Engineer: The target is an XRE family transcriptional regulator from Burkholderiales.

Target sequence: MSRVSTPQVPKPEMPYPSLLGQVVKSERGHRGIDQASMAGFLGVSQSAYSRLESGDTTMNVWQLRLCATALGLSVSQLMAKVEVVARQIEGQGIEIVAERRTNPAAALIGLAILAAFLGS

Starting minibinder sequence: NFLLFLLSSNGNYYHYYYYKYFAQLAKAILELIAKEEKTEEEEEELEELAKQFYREWNQLNDKQRKKAAEMILKVLRQ

The predicted pose of the binder on its target:
């Protein structure tokens, strides 16, 4: 009978593609750029672009560069914004993870919190 | 004081207990996830609570979501 560990309440989770997508969405919204315009700039359908913003699909590095360009940013500037948010949410007790599948309920809570703070 | 929550006519008081209840829902979900072994009933409860969180979250407006998120983080840090 072992009682060595004191299990902690697991943290809300944030899949990194969802974090990236939410920051892109927030920066796009601040500039008044709609999803259709972003999708056109990336050469994808609006539904495909919407999935990139939600993190349901992971943008590749070329798409990342196109997103940065459409926002008037360098890739380094966009990623700096992403990493500032990453540090902030980690400081709030949210764990950044590679993808949603491991703990979908924990990711649901993490995404809800991030979206609420970043706005619509 | 969940009963006070249901009977309250004061918007500020009503919102506080609702957000605290909401945060307890999020905590219960995370605690079930943390259990190394769950009964079949506990697995079903986790799924049901996650669905409840999703539905109730989507009924909140942006201002309410910010307040709910703040309360969730406060409860989880305690």
């Amino acid at each position: 009978m072992s009682r060595v560990s004191t299990p902690q309440v697991p943290k809300p989770e944030m899949p990194y593609p969802s974090l990236l997508g939410q920051v892109v969405k927030s920066e796009r919204g601040h500039r008044g750029i709609d999803q259709a315009s972003m999708a056109g700039f990336l050469g994808v359908s609006q539904s495909a672009y919407s999935r990139l913003e939600s993190g349901d699909t992971t943008m590749n590095v070329w798409q990342l560069r196109l997103c940065a360009t459409a926002l008037g940013l360098s890739v380094s500037q966009l990623m700096a914004k992403v990493e500032v948010v990453a540090r902030q949410i980690e400081g709030q007790g949210i764990e950044i993870v590679a993808e949603r599948r491991t703990n979908p309920a924990a990711a649901l809570i993490g995404l809800a919190i991030l979206a609420a703070f970043l706005g619509s | 004081n969940f009963l006070l929550f249901l009977l309250s006519s004061n918007g500020n008081y009503y919102h506080y207990y609702y957000y605290k209840y909401f945060a307890q829902l999020a905590k219960a979900i995370l605690e079930l996830i943390a259990k190394e072994e769950k009964t079949e009933e506990e697995e079903e409860e986790l799924e049901e609570l996650a669905k409840q969180f999703y539905r109730e979250w989507n009924q909140l407006n942006d201002k309410q979501r910010k307040k709910a998120a703040e309360m969730i983080l406060k409860v989880l840090r305690q």

Analyst: Every structure and binding outcome here is predicted rather than measured.

Engineer: What do F2Y, L6K and E31L do for the binder?

Analyst: Predicted affinity increases, making this the best design so far. Where E31 grazed target P10, leucine rests against target V9, which binder K27 and L76 now reach too. Binder loop positions 2 and 6 make no lasting contact before or after. Better nonpolar cover for V9 is plausible, but no mutation is isolated. All three carry forward.

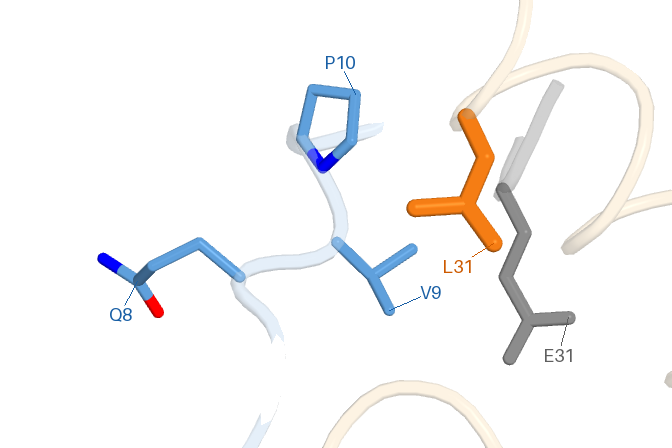
E31L beside target Q8, V9 and P10, with the old side chain gray, the new one orange and target residues blue. The close-ups each come from a single predicted structure, whose polar contacts are dashed; only those that persist from model to model count as bonds in the text.

Engineer: On that design, how do L30I and A34T fare?

Analyst: The modelled interaction gets far weaker, with no reliable placement of the binder. In its first helix, L30 lay against target V9, P10, P12, A106 and I109, and A34 against P10. Both replacements branch next to the backbone, which may crowd this patch or strain the helix.

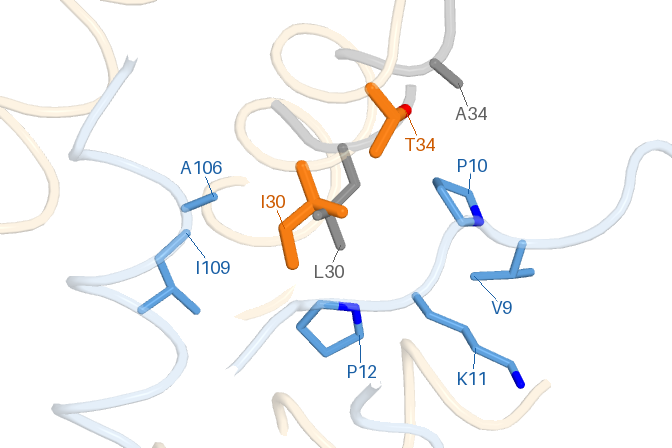
L30I and A34T with target V9 through P12, A106 and I109.

Engineer: What about K66R, in the third helix?

Analyst: Predicted affinity decreases. Lysine touched target A116, whereas arginine meets target F117. The charge is preserved, so the broader end of arginine may fit less well, though the contacts give no clear reason.

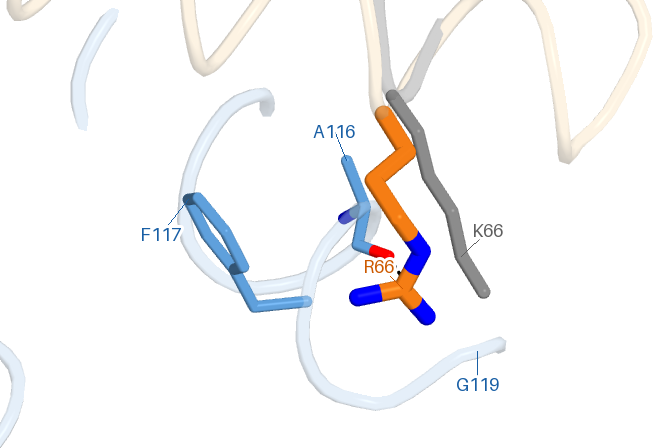
K66R near target A116, F117 and G119.

Engineer: And the candidate with L30V and L76R?

Analyst: It brings a large decrease in predicted affinity, and no dependable complex forms. Valine shortens the binder's side chain at 30, while arginine puts a charge where third-helix L76 met target V9 and P12. Either could spoil that nonpolar fit.

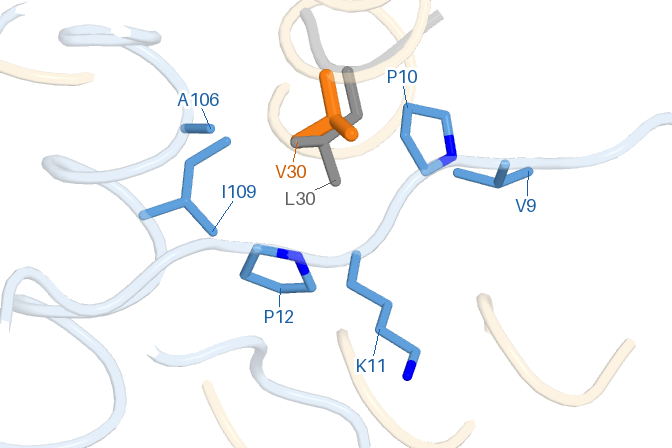
L30V, overlaid on the earlier pose, with target V9 through P12, A106 and I109.

Engineer: How does L31F do alongside E70D?

Analyst: The modelled interaction is much weaker, and the binder's position becomes uncertain. Phenylalanine adds bulk where leucine met target V9, and aspartate shortens a third-helix side chain that leaned on target F117. Their effects cannot be separated here.

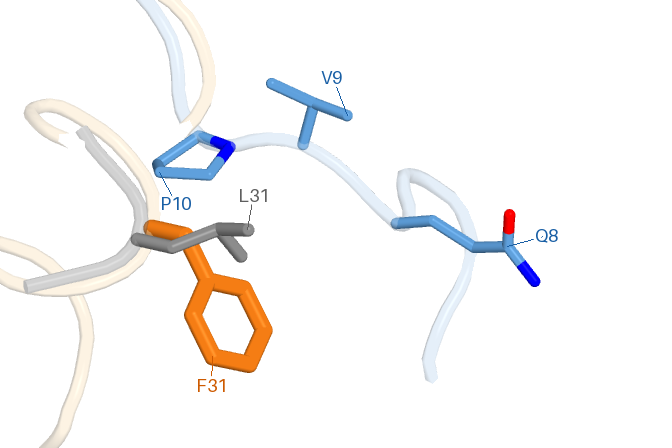
L31F beside target Q8, V9 and P10.

Engineer: What happens with A26L, L31V and L76K?

Analyst: Predicted affinity decreases sharply, leaving no trustworthy pose. The binder's small A26 sat against target I109, where leucine may lack room. The other mutations replace leucines covering target V9 with a shorter and a charged side chain, so each could contribute.

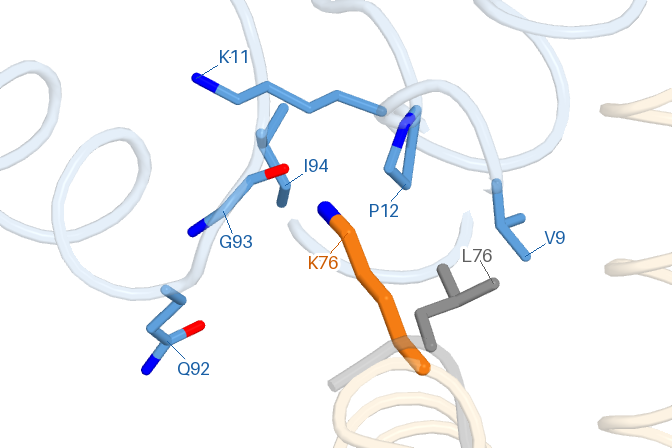
L76K, overlaid on the earlier pose, near target V9, K11, P12 and Q92.

Engineer: What comes of A34G, I72L and L76V?

Analyst: The modelled interaction gets weaker. Binder L72 settles against target I109 and I113, which isoleucine only brushed. But G34 hardly reaches target P10, V76 loses target V9 while keeping P12, and binder L30 loses P10. Thinner packing on the target's loop seems to outweigh the gain on its helix.

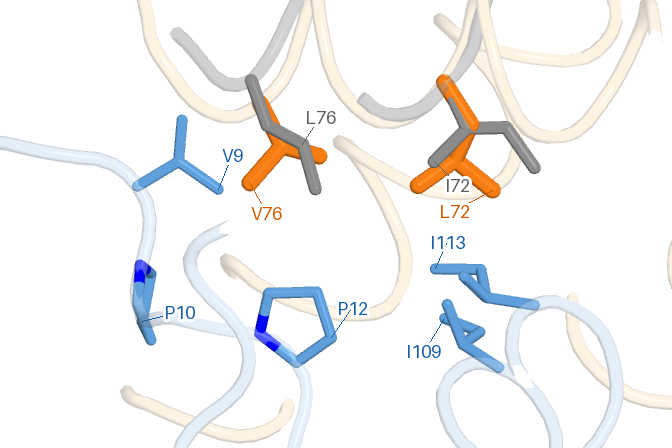
L76V and I72L with target V9, P10, P12, I109 and I113.

Engineer: How about R65W with I72W?

Analyst: Predicted affinity decreases greatly, and the binder has no convincing placement. These third-helix positions only skimmed the target, R65 at A116 and I72 at I109 and I113. A light contact need not mean there is room for tryptophan.

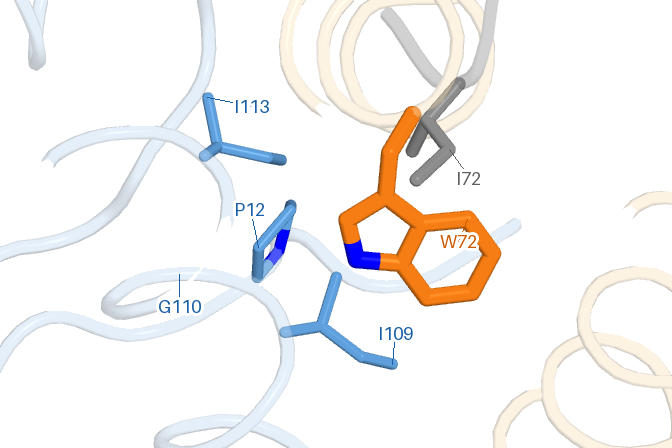
I72W, overlaid on the earlier pose, near target P12, I109, G110 and I113.

Engineer: What do L30M, I33L and A34S give?

Analyst: A weaker modelled interaction. M30 keeps leucine's partners, L33 still meets target N103, A105 and A106, and S34 still meets target P10. The contacts don't explain the loss.

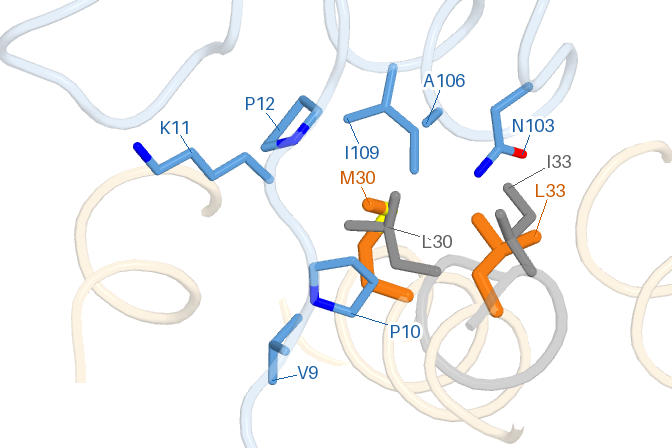
L30M and I33L with target V9 through P12, N103, A106 and I109.

Engineer: And Y54W paired with I72M?

Analyst: Predicted affinity decreases. In the binder's second helix, tryptophan lies on target L108 as tyrosine did, while M72 remains at the fringe of target I109 and I113. Neither gains a partner, and binder L76 loses target V9, which may account for the cost.

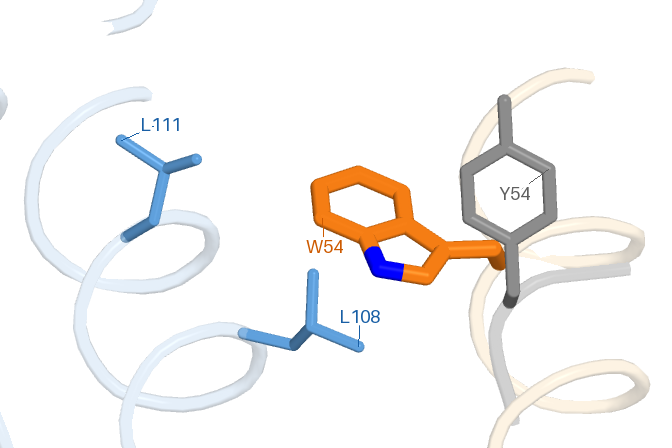
Y54W beside target L108 and L111.

Engineer: What does L31H do alone?

Analyst: It makes the modelled interaction far weaker, with no reliable pose. A flat, more polar ring probably matches target V9 less well than leucine does. Polarity cannot be the whole story, since the starting design docks with glutamate there.

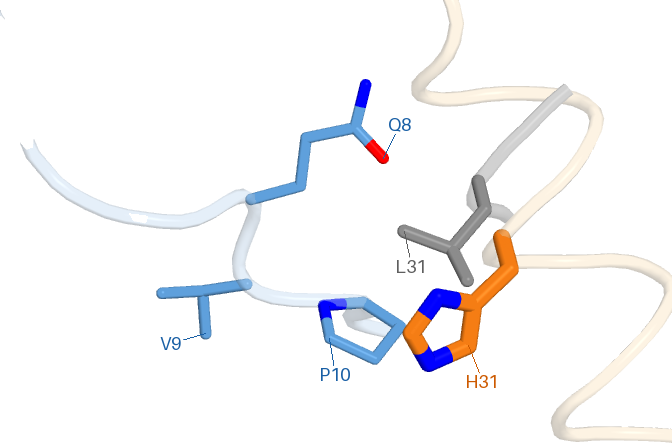
L31H beside target Q8, V9 and P10.

Engineer: And L30I by itself?

Analyst: Predicted affinity decreases steeply, and the docking again becomes uncertain, so this mutation does harm even without A34T. Isoleucine matches leucine in size and is similarly nonpolar. That points to shape as what lets binder L30 bridge the target's V9 to P12 loop and its helix at A106 and I109.

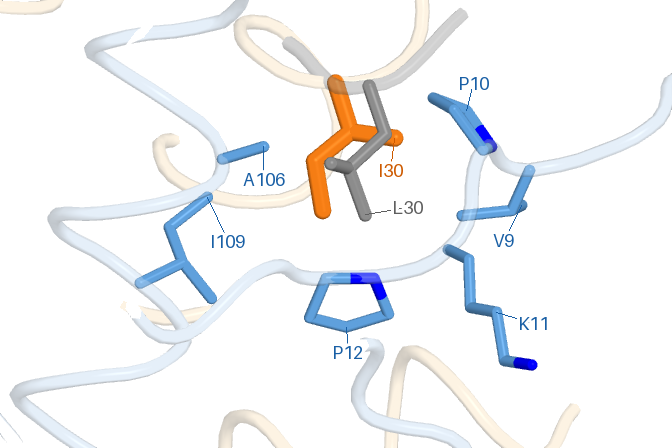
L30I with target V9 through P12, A106 and I109.

Engineer: How does the candidate with K27F and L31F compare?

Analyst: Its modelled interaction is weaker. Both first-helix rings touch target V9, as the old side chains did, but binder L76 loses it, perhaps through crowding. Because F31 permits a pose here, its earlier, larger loss may depend on the accompanying mutation.

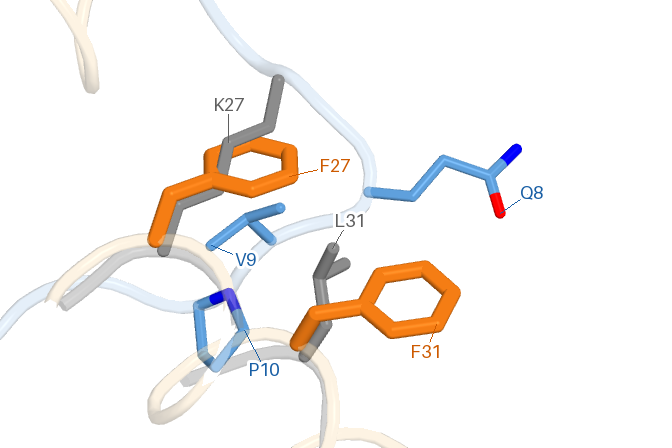
L31F and K27F near target Q8, V9 and P10.

Engineer: What about A50L and E70I?

Analyst: Predicted affinity decreases. Second-helix L50 reaches target A105, which alanine only grazed, and I70 keeps target F117. However, binder I33 loses target N103, and binder F53 loses target L108 and I109. The larger leucine may prop the helices apart.

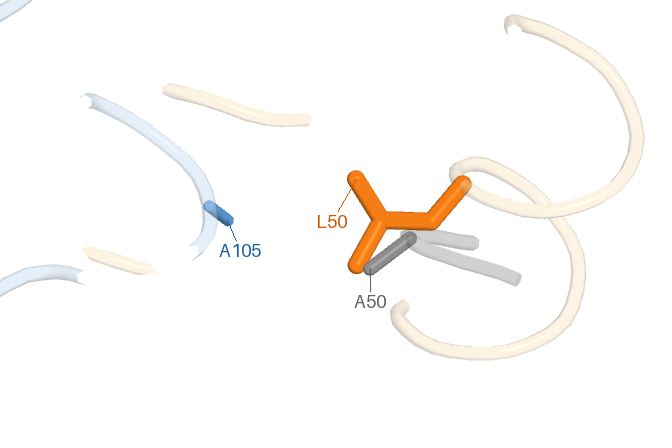
A50L beside target A105.

Engineer: What is the effect of K35I?

Analyst: Predicted affinity increases greatly, and this becomes the best design so far. Lysine, in the loop after the first helix, had no stable partner, while isoleucine lies against target R3 and V4. Target R3 also gains a backbone hydrogen bond with binder E37 and a salt bridge with binder E42. Engaging the target's N-terminal segment apparently outweighs the contacts that binder L30, I33 and Y54 lose with target A106, N103 and L108, respectively.

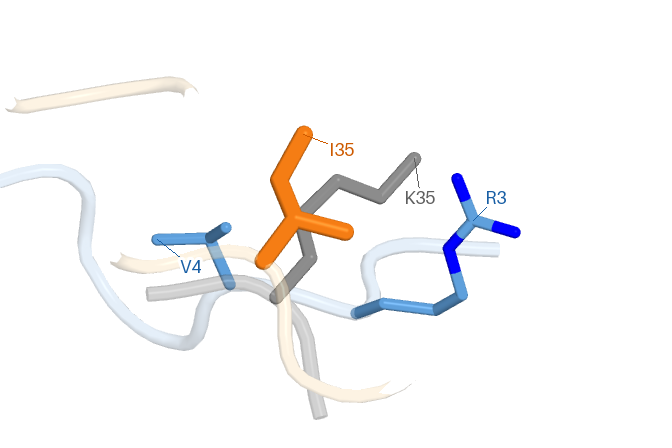
K35I beside target R3 and V4.

Engineer: With I35 in place, what do L31P and E36R do?

Analyst: The modelled interaction gets much weaker, with no credible complex. Proline removes the leucine against target V9 and, lacking a backbone amide hydrogen, may disrupt the first helix. Binder loop residue E36 had no regular target contact, though reversing its charge could also matter.

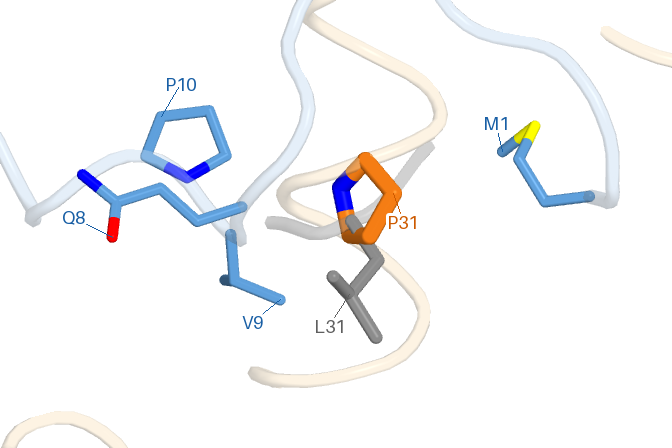
L31P near target M1, Q8, V9 and P10.

Engineer: How do I33S and Y54K fare?

Analyst: The modelled interaction gets stronger, so both join the best design so far. Serine trades isoleucine's packing against target A105 and A106 for a hydrogen bond to target N103, while binder I29 and L30 pick up A105 and A106, respectively. K54 reaches target L108, which tyrosine had lost, presumably using its hydrocarbon stem. Binder E37 gives up its hydrogen bond to target R3. Either mutation could supply the gain.

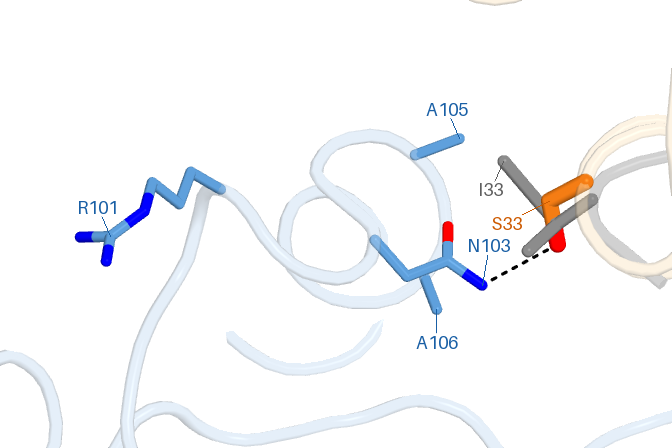
I33S with target R101, N103, A105 and A106.

Engineer: From there, what about W57Q and E70K?

Analyst: Predicted affinity is about the same, and neither is kept. Second-helix Q57 retains target A112 but loses A116, K70 still meets target F117, and binder I72 gains target I113. Position 70 may rely more on its stem than its charge, although opposing effects could cancel.

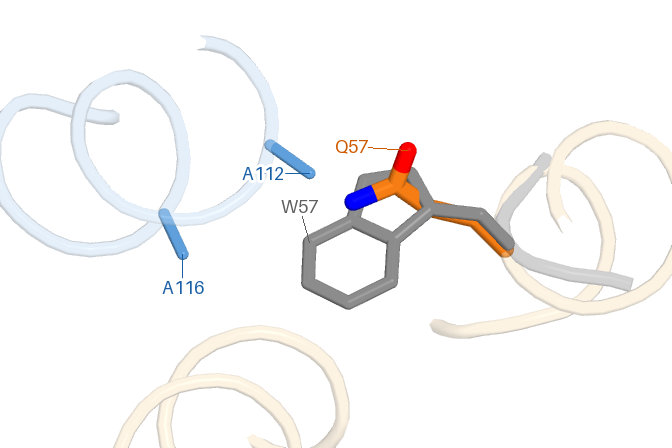
W57Q beside target A112 and A116.

Engineer: What does L3Y do?

Analyst: The modelled interaction is essentially unchanged, so L3 stays. Neither side chain at this binder loop position holds a contact with the target.

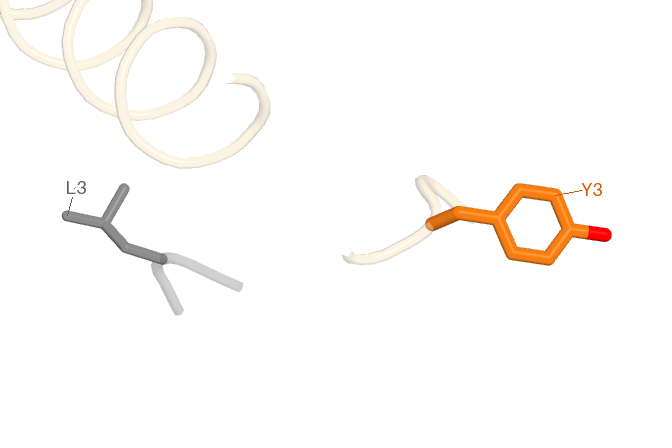
L3Y, with the old binder overlaid on the new pose and no target residue close enough to draw.

Engineer: Which design is best overall?

Analyst: The one carrying F2Y, L6K, E31L, I33S, K35I and Y54K, whose predicted affinity is far above the starting design's and whose interface is confidently modelled.

Final sequence: NYLLFKLSSNGNYYHYYYYKYFAQLAKAILLLSAIEEKTEEEEEELEELAKQFKREWNQLNDKQRKKAAEMILKVLRQ

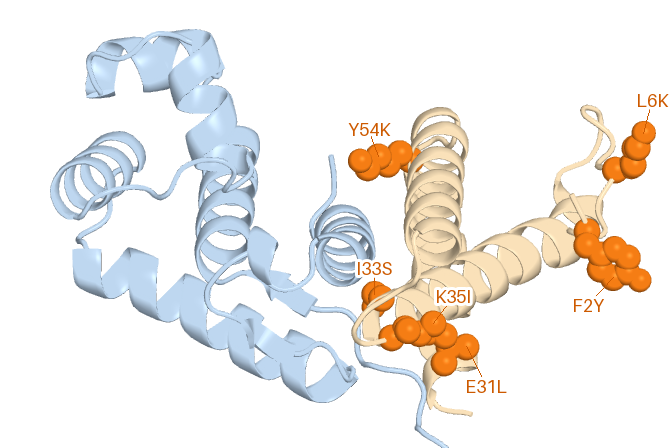
The whole final complex, with the target pale blue, the binder pale orange and side chains that differ from the start as orange spheres.

Engineer: What does this target want from a binder?

Analyst: The predictions favor closely fitted nonpolar cover for the target's V9 to P12 loop: leucines at binder positions 30, 31 and 76, supported by K27 and a small A34. Leucine's shape appears crucial at 30, which also reaches the target's helix. That helix, from A105 to F117, is covered by binder A26, I29, L46, F53, W57, A69 and L73, along with the long side chains of K54, K66 and E70.

They also favor a hydrogen-bonding serine at 33 facing target N103, seen only together with K54, and isoleucine at 35. The contacts of I35 with target R3 and V4 are not among the steady ones in the final complex, so its predicted benefit is clearer than its mechanism.

Avoid isoleucine at binder position 30 and histidine at 31, each very costly alone in the predictions. Combined mutations also argue, less directly, against other replacements at 30 and 31, charged or shorter side chains at 76, and added bulk at 26, 50, 65 and 72.